Editing a nanobody against an Actinomycetes response regulator

The target is a response regulator from Actinomycetes, or possibly one domain of it: MTATPGRRLRIIIADDQASVRQGLELLLGALPDFDVVAAAADGRQAVDQVAEHHPDAILLDLHMPVMDGVEATRILTAEHPEVAIVVLTTYFDDASVLDALRGGARSYLTKDADRKDIAHALRAAADGLAVFDPRVHAALLSA

The starting nanobody, numbered sequentially along its chain, is: DVQLQASGGGSVQAGGSLRLSCVASQNISKFFLIGWYRQVPGSQRERVALISNDNIMYAGSVEGRFTISRDNAKNSIYLQMNNLKPEDSAVYYCRAFDNKSYWGQGTQVTVSS

The predicted pose of the binder on its target:
Amino acid sequence: MTATPGRRLRIIIADDQASVRQGLELLLGALPDFDVVAAAADGRQAVDQVAEHHPDAILLDLHMPVMDGVEATRILTAEHPEVAIVVLTTYFDDASVLDALRGGARSYLTKDADRKDIAHALRAAADGLAVFDPRVHAALLSA
Amino acid sequence: DVQLQASGGGSVQAGGSLRLSCVASQNISKFFLIGWYRQVPGSQRERVALISNDNIMYAGSVEGRFTISRDNAKNSIYLQMNNLKPEDSAVYYCRAFDNKSYWGQGTQVTVSS
């Protein structure tokens, strides 16, 4: 569907790997309907950047130093319930995904997801919709 | 049904200090997050300081001047506010959170220049 003209989805990217952050910034920054307003290398920075920038959504890695993504999700839900949280995981059967969902995350994807699927998930999450990676979904059902 | 009672606000000259206290009706150690937030009329409530598990986080504007602490035996949350500035004037609210928010009634802090 077409985006509303003149309104860009404001997002924050939080991942401890600089190459992942830079790749996602380039990917999403190239899209006309996205505005990457900040980046964070750990969960503490992610919480602070959300408070400062008031994004529509955050793309949040689960395993980060200082404060992990599950803890960050719980704090963000407590302080900014309006911000959509889309978590990224390395493994589709990561037990931390369930903890993040219980903490208020809206959607989850694996880091090897197609880049256009990441953009789709962020758009959907900002509209209040959940997107689930089929592989993660299958792993949760078999557990 | 957790009740939080905030106190310790008042008027003070710039550079002064105040200590806010918040007494909970239940054991505060069970909450995921405890903290202090403030609100200026016409603005949204903003974080001043929080404790969550092993994390203590401050708003950048108060870091180095304010200290959050707790006393689990007294079910109390404290905010020591030093070197106060006029821009610190606000209503201060204590909070306890697990999967539900509990807020104190607020205590006014007014800092004159």

All structures and effects described here come from computational predictions assessed at the binding interface, and none was measured.

Variant 1. The nanobody edits M57W, Y58N and F97L together were predicted to weaken binding greatly, leaving no reliable pose. M57 in CDR2 had rested against target R44 and V47, and F97 in CDR3 against target A78, while Y58 had no steady contact. A rigid tryptophan may have fitted poorly where a flexible methionine lay, or leucine may have covered A78 less well than a ring. The starting design was kept.

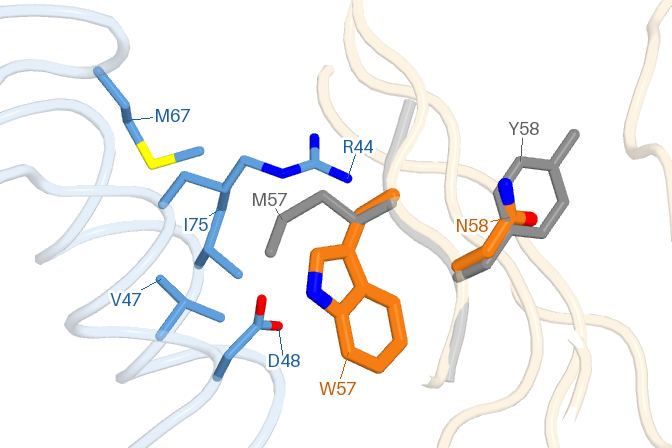
M57W and Y58N laid onto the earlier pose near target R44 and V47, with old side chains gray, new ones orange and target residues blue. Here and below, any dashes link polar atoms that lie close in one sampled model; the text goes by what most predictions agree on, which may be fewer bonds.

Variant 2. With N53K, N55K and F97M, predicted affinity fell sharply, and the complex could not be modelled with confidence. N53 and N55 in CDR2 had both hydrogen-bonded to target E71, and N55 also lay against target M67. Lysine complements glutamate in charge, but its length may have spoiled the geometry of those bonds. Removing the ring beside target A78 was another possible cause.

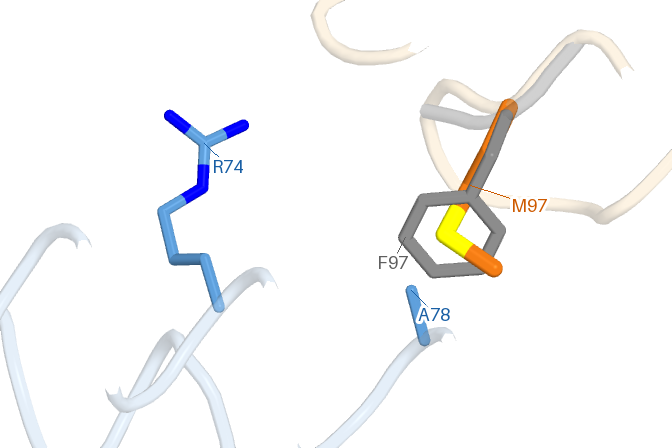
F97M overlaid on the earlier pose, with target R74 and A78.

Variant 3. Combining F32M, L33G and S52D was expected to hurt binding severely, and no dependable pose emerged. F32 in CDR1 had covered target E71, R74 and I75, while L33 only grazed target A78. S52 in CDR2 had hydrogen-bonded to E71 and nestled against I75. Aspartate there would bring a negative charge up to a glutamate, a plausible penalty alongside the loss of the F32 ring.

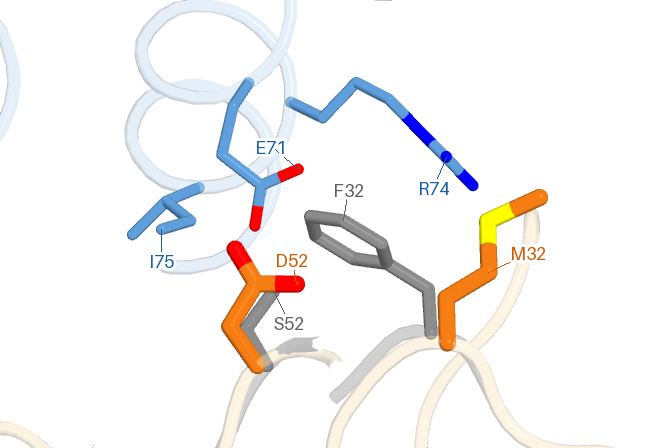
S52D and F32M placed in the earlier pose beside target E71, R74 and I75.

Variant 4. The pair L33Y and M57L was predicted to diminish binding substantially, with no trustworthy pose. L33 had made only a glancing contact with target A78, and a much larger tyrosine may not have fitted there. Leucine was a milder exchange for the methionine against target R44 and V47, although this variant alone could not separate the two edits.

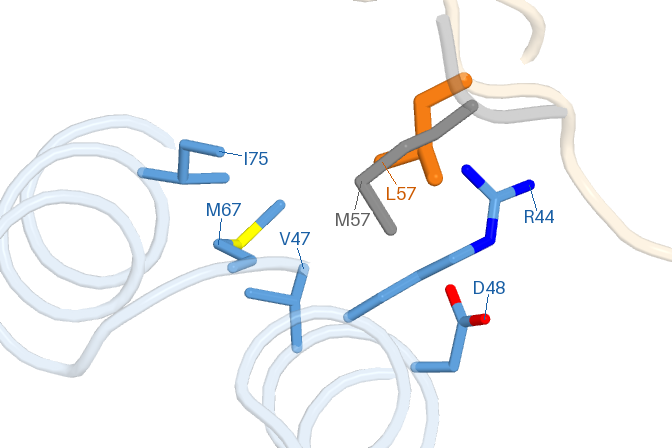
M57L superimposed on the earlier pose near target R44, V47 and M67.

Variant 5. F97Y and K100N, both in CDR3, were predicted to strengthen binding greatly. Y97 lay against target A78 just as phenylalanine had, and position 100 had no steady target contact before or after. The contacts therefore did not explain the gain, which could have come from the added hydroxyl, the removed positive charge or both. This became the best design so far, and both edits were carried forward.

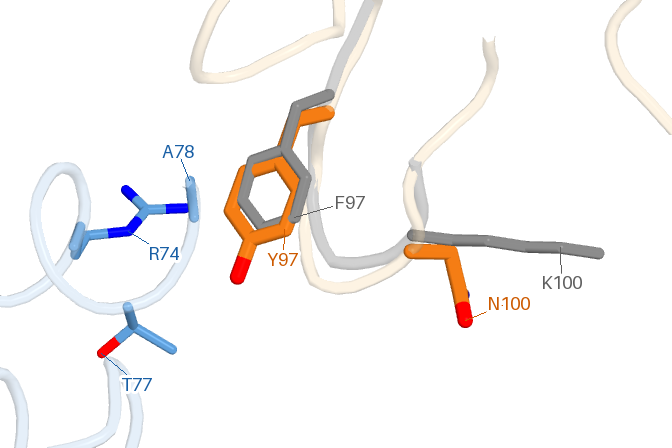
F97Y and K100N, with target R74, T77 and A78.

Variant 6. Predicted affinity fell steeply with F32V, N55D and M57D, and the nanobody had no convincing placement. Valine offered far less surface than F32 had spread over target E71, R74 and I75. Aspartate at 55 could not ordinarily donate the hydrogen bond that asparagine gave E71, and would probably repel it. Aspartate at 57 might have suited the charge of target R44, but was a poor partner for the nonpolar target V47.

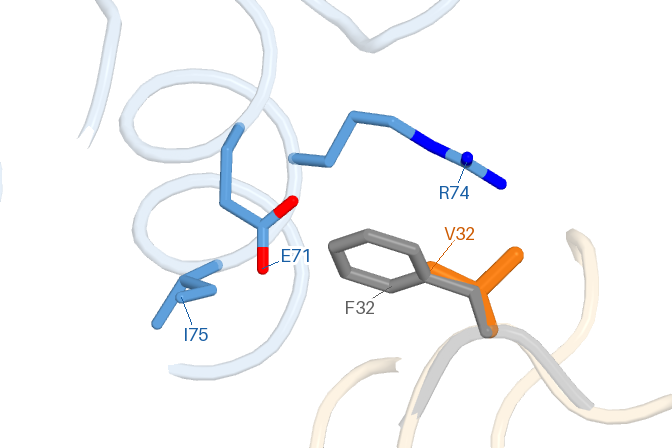
F32V set onto the earlier pose beside target E71, R74 and I75.

Variant 7. F32W with S52R was expected to hurt binding badly, and the pose became uncertain. Both edits enlarged side chains that had met target E71 and I75. Arginine could in principle pair with E71, but it had to occupy the place of a small serine. Crowding against the target helix, from either edit or both, was a reasonable inference.

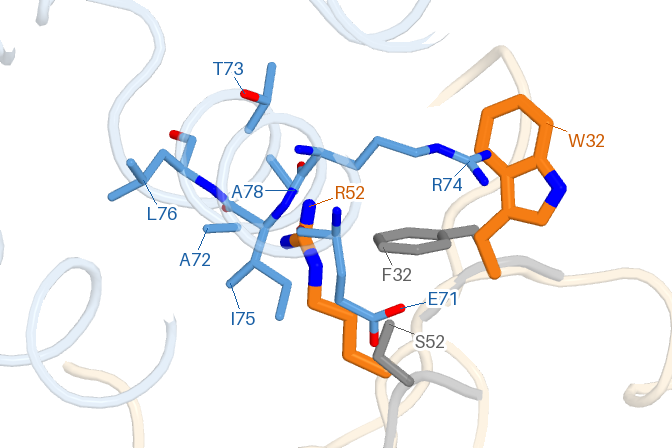
S52R and F32W laid onto the earlier pose along target residues including E71, R74 and I75.

Variant 8. A large predicted fall in affinity followed F32W, L33W and N53Y, with no well-defined complex. F32 had lain over target E71, R74 and I75, L33 had brushed target I75 and A78, and N53 had touched and hydrogen-bonded to E71. Three larger aromatic side chains may have been too much for this short stretch of helix. Tryptophan at 32 had now appeared in two poor variants, though never alone.

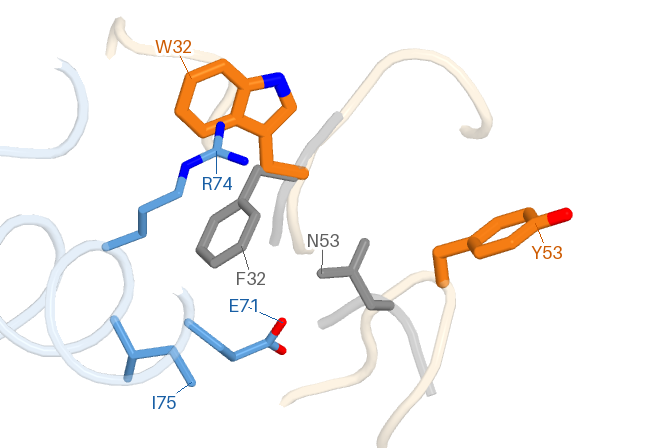
F32W and N53Y overlaid on the earlier pose, with target E71, R74 and I75.

Variant 9. Together, L50P, S52Y and Y97V were predicted to weaken binding markedly, and no reliable pose was found. L50 in CDR2 had only skimmed target I75 and E79, but proline removes a backbone hydrogen-bond donor and could have distorted the strand. Tyrosine again put bulk where S52 met target E71 and I75, while valine removed the ring against target A78. Any of these could have been responsible.

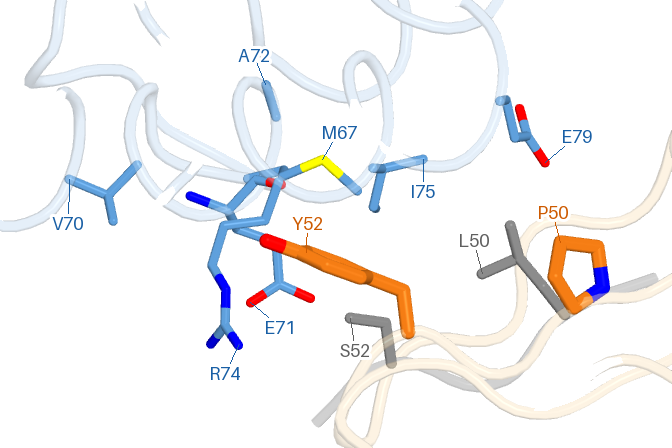
S52Y and L50P placed in the earlier pose near target E71, I75 and E79.

Variant 10. The CDR2 edits S52A, N55H and M57L were predicted to boost binding. A52 gave up serine's hydrogen bond to target E71 but stayed against target I75. H55 kept the hydrogen bond to E71 and the contact with target M67, and its ring now also lay against E71. L57 still met target R44 and V47, which suggested that L33Y had been the greater problem in variant 4. Elsewhere, nanobody D98 gained a salt bridge with target R74. Lost were a salt bridge from nanobody R47 to target D48, the packing of nanobody N53 against E71, and a backbone hydrogen bond from nanobody I56 to R44. Closer packing and the new salt bridge may have outweighed these losses, but no single edit could be credited. All three were carried forward in the best design so far.

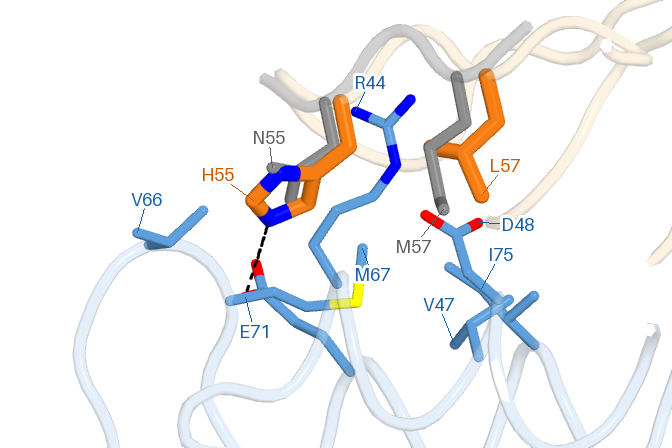
N55H and M57L, with target residues including R44, V47, M67 and E71.

Variant 11. L50Q and R95N were expected to hurt binding considerably, and the pose could no longer be trusted. R95 in CDR3 had lain against target A78 and hydrogen-bonded to its backbone, a reach that the much shorter asparagine probably lacked. Glutamine also put a polar group where L50 had lightly touched target I75 and E79.

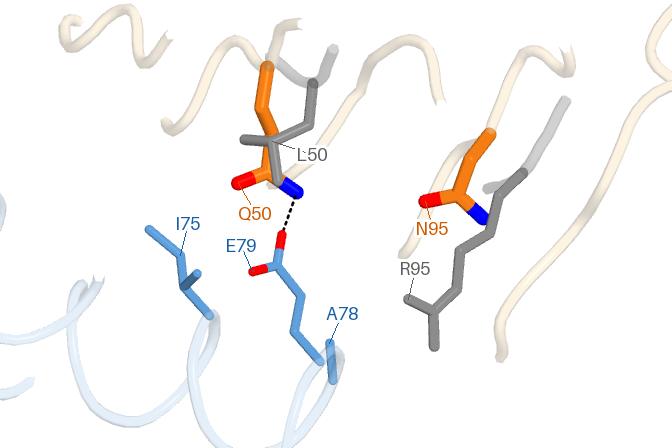
L50Q and R95N beside target I75, A78 and E79.

Variant 12. I56V, L57W and R95D brought a large fall in predicted affinity, with no dependable pose. I56 in CDR2 had been only marginally in contact with target R44, so trimming it seemed the mildest edit. Tryptophan may have been too bulky where L57 met target R44 and V47, as suspected in variant 1. Aspartate at 95 could not supply arginine's hydrogen bond to the backbone of target A78, and it placed a negative charge in the neighborhood of target E79.

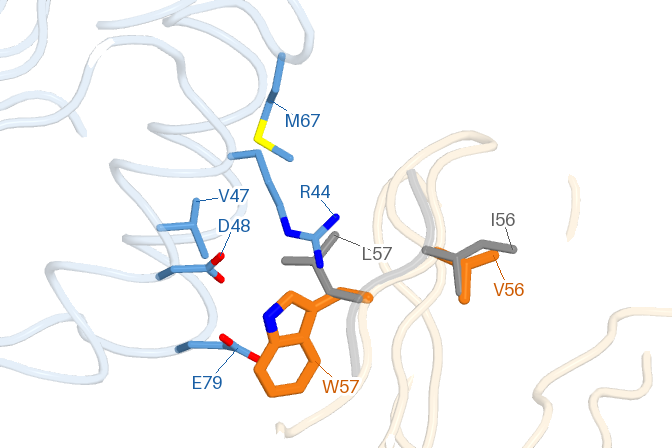
L57W and I56V superimposed on the earlier pose near target R44, V47 and D48.

Variant 13. The CDR1 edits F32Y and L33G were predicted to diminish binding greatly. Y32 stayed against target R74 but lost phenylalanine's contact with target I75, and G33 no longer reached target A78. Nanobody D98 lost its salt bridge with R74, and nanobody D54 came close to the like-charged target E71. A new contact between nanobody L57 and target M67 did not compensate. These scattered changes suggested that the loops had shifted on the target.

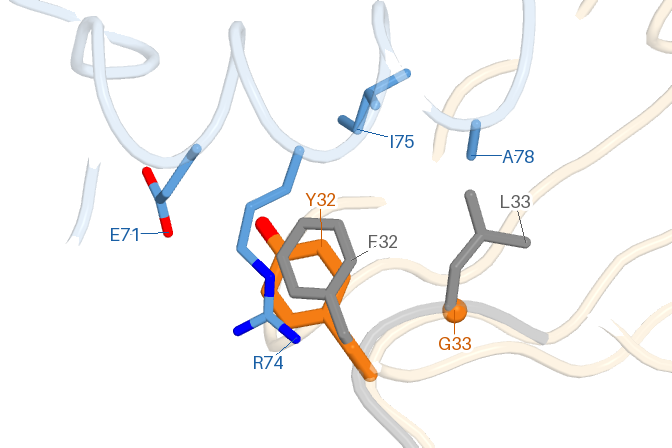
F32Y and L33G, with target E71, R74, I75 and A78.

Variant 14. With Y97K and D98G in CDR3, predicted affinity dropped sharply and no convincing pose remained. The edits removed both the ring against target A78 and the carboxylate paired with target R74. They also put a positive lysine near that arginine, so an attraction may have turned into a repulsion.

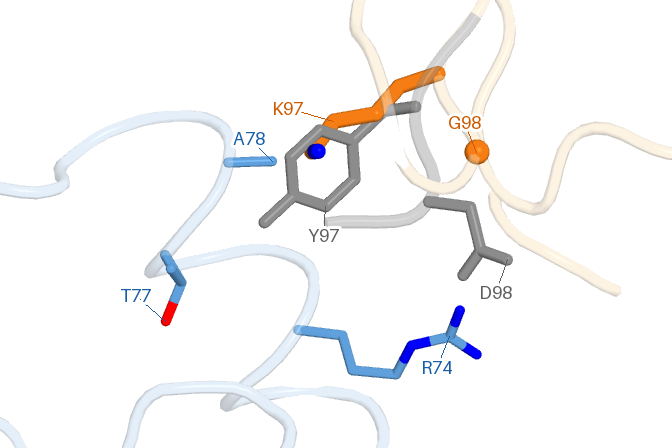
Y97K and D98G beside target R74, T77 and A78.

Variant 15. L33G, N53D and R95K were predicted to weaken binding severely. At 53, a hydrogen bond to target E71 gave way to two negative charges close together. K95 kept the hydrogen bond to the backbone of target A78 but lost arginine's packing against that residue, and G33 had no steady contact. As in variant 13, nanobody D98 lost its salt bridge to target R74 while nanobody L57 gained target M67. Since both variants carried L33G, leucine may have helped position the loops despite its slight direct contact.

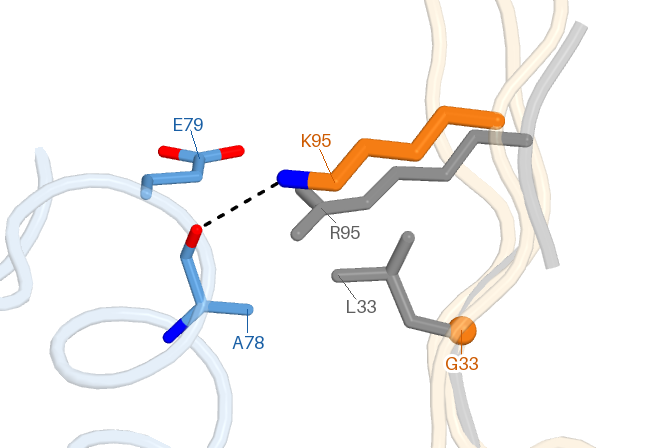
R95K and L33G, with target A78 and E79.

Variant 16. The pair I56L and Y97R was expected to hurt binding greatly, and it gave no reliable pose. Position 56 had only grazed target R44, though a change in branching could have affected the shape of CDR2. Arginine at 97 seemed the likelier cause, since it replaced the ring against target A78 with a positive side chain near target R74.

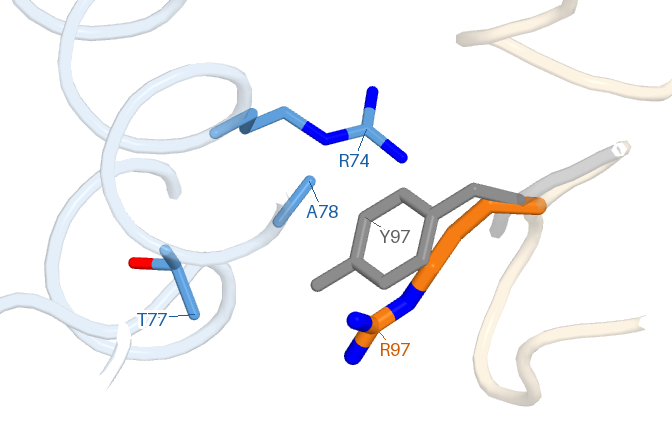
Y97R laid onto the earlier pose beside target R74, T77 and A78.

Variant 17. Predicted affinity fell heavily with L57V, Y97V and N99G, and the complex was left poorly defined. The two valines shortened the side chains that had met target R44 and V47 and target A78, respectively, and may have left gaps at both sites. N99 had just brushed target R102, but glycine could also have made CDR3 more flexible.

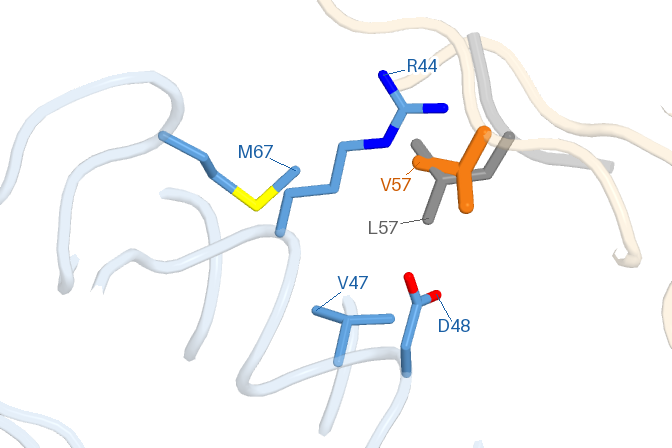
L57V near target R44, V47, D48 and M67.

The best design overall was variant 10, which carried S52A, N55H, M57L, F97Y and K100N. It had a confidently modelled interface and was predicted to bind far better than the starting nanobody.

Its sequence is: DVQLQASGGGSVQAGGSLRLSCVASQNISKFFLIGWYRQVPGSQRERVALIANDHILYAGSVEGRFTISRDNAKNSIYLQMNNLKPEDSAVYYCRAYDNNSYWGQGTQVTVSS

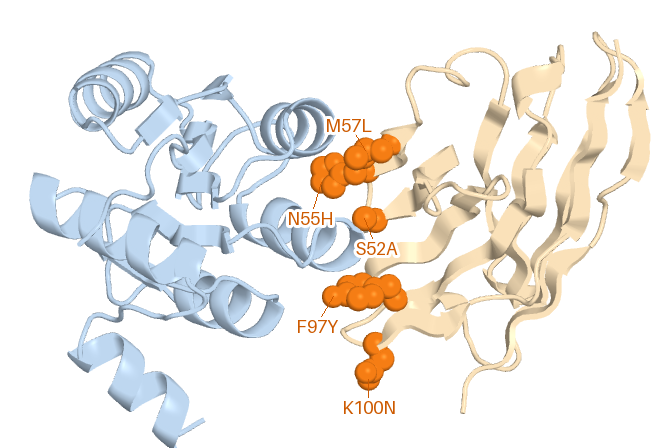
The final complex, with the target pale blue, the nanobody pale orange and the side chains that differ from the start as orange spheres.

The predictions favored a binder fitted closely to the target helix bearing E71, R74, I75, A78 and E79. Because every variant combined edits, the preferences at single positions remain inferences. Target E71 was best served by hydrogen-bond donors, nanobody N53 and H55, with H55 also lying against target M67. Target R74 and I75 took the nonpolar ring of nanobody F32, with a small residue at 52 against I75 and the acidic D98 paired with R74. Target A78 was covered by an aromatic ring at nanobody position 97, tyrosine in the best design, and by R95, which also reached its backbone. The unedited framework residues Y37 and R47 held target E79 through a hydrogen bond and a salt bridge. On the adjacent helix, target R44 and V47 suited a medium-sized nonpolar side chain at nanobody position 57, leucine or methionine.

The predictions disfavored acidic residues at nanobody positions 52, 53 and 55 near target E71, and lysine or arginine at those positions also appeared only in poor variants. They likewise argued against bulk at 52, tryptophan or valine at 57, loss of the ring at 97, and replacement of F32 or R95. Even the lightly contacting L33 and L50 were best left in place.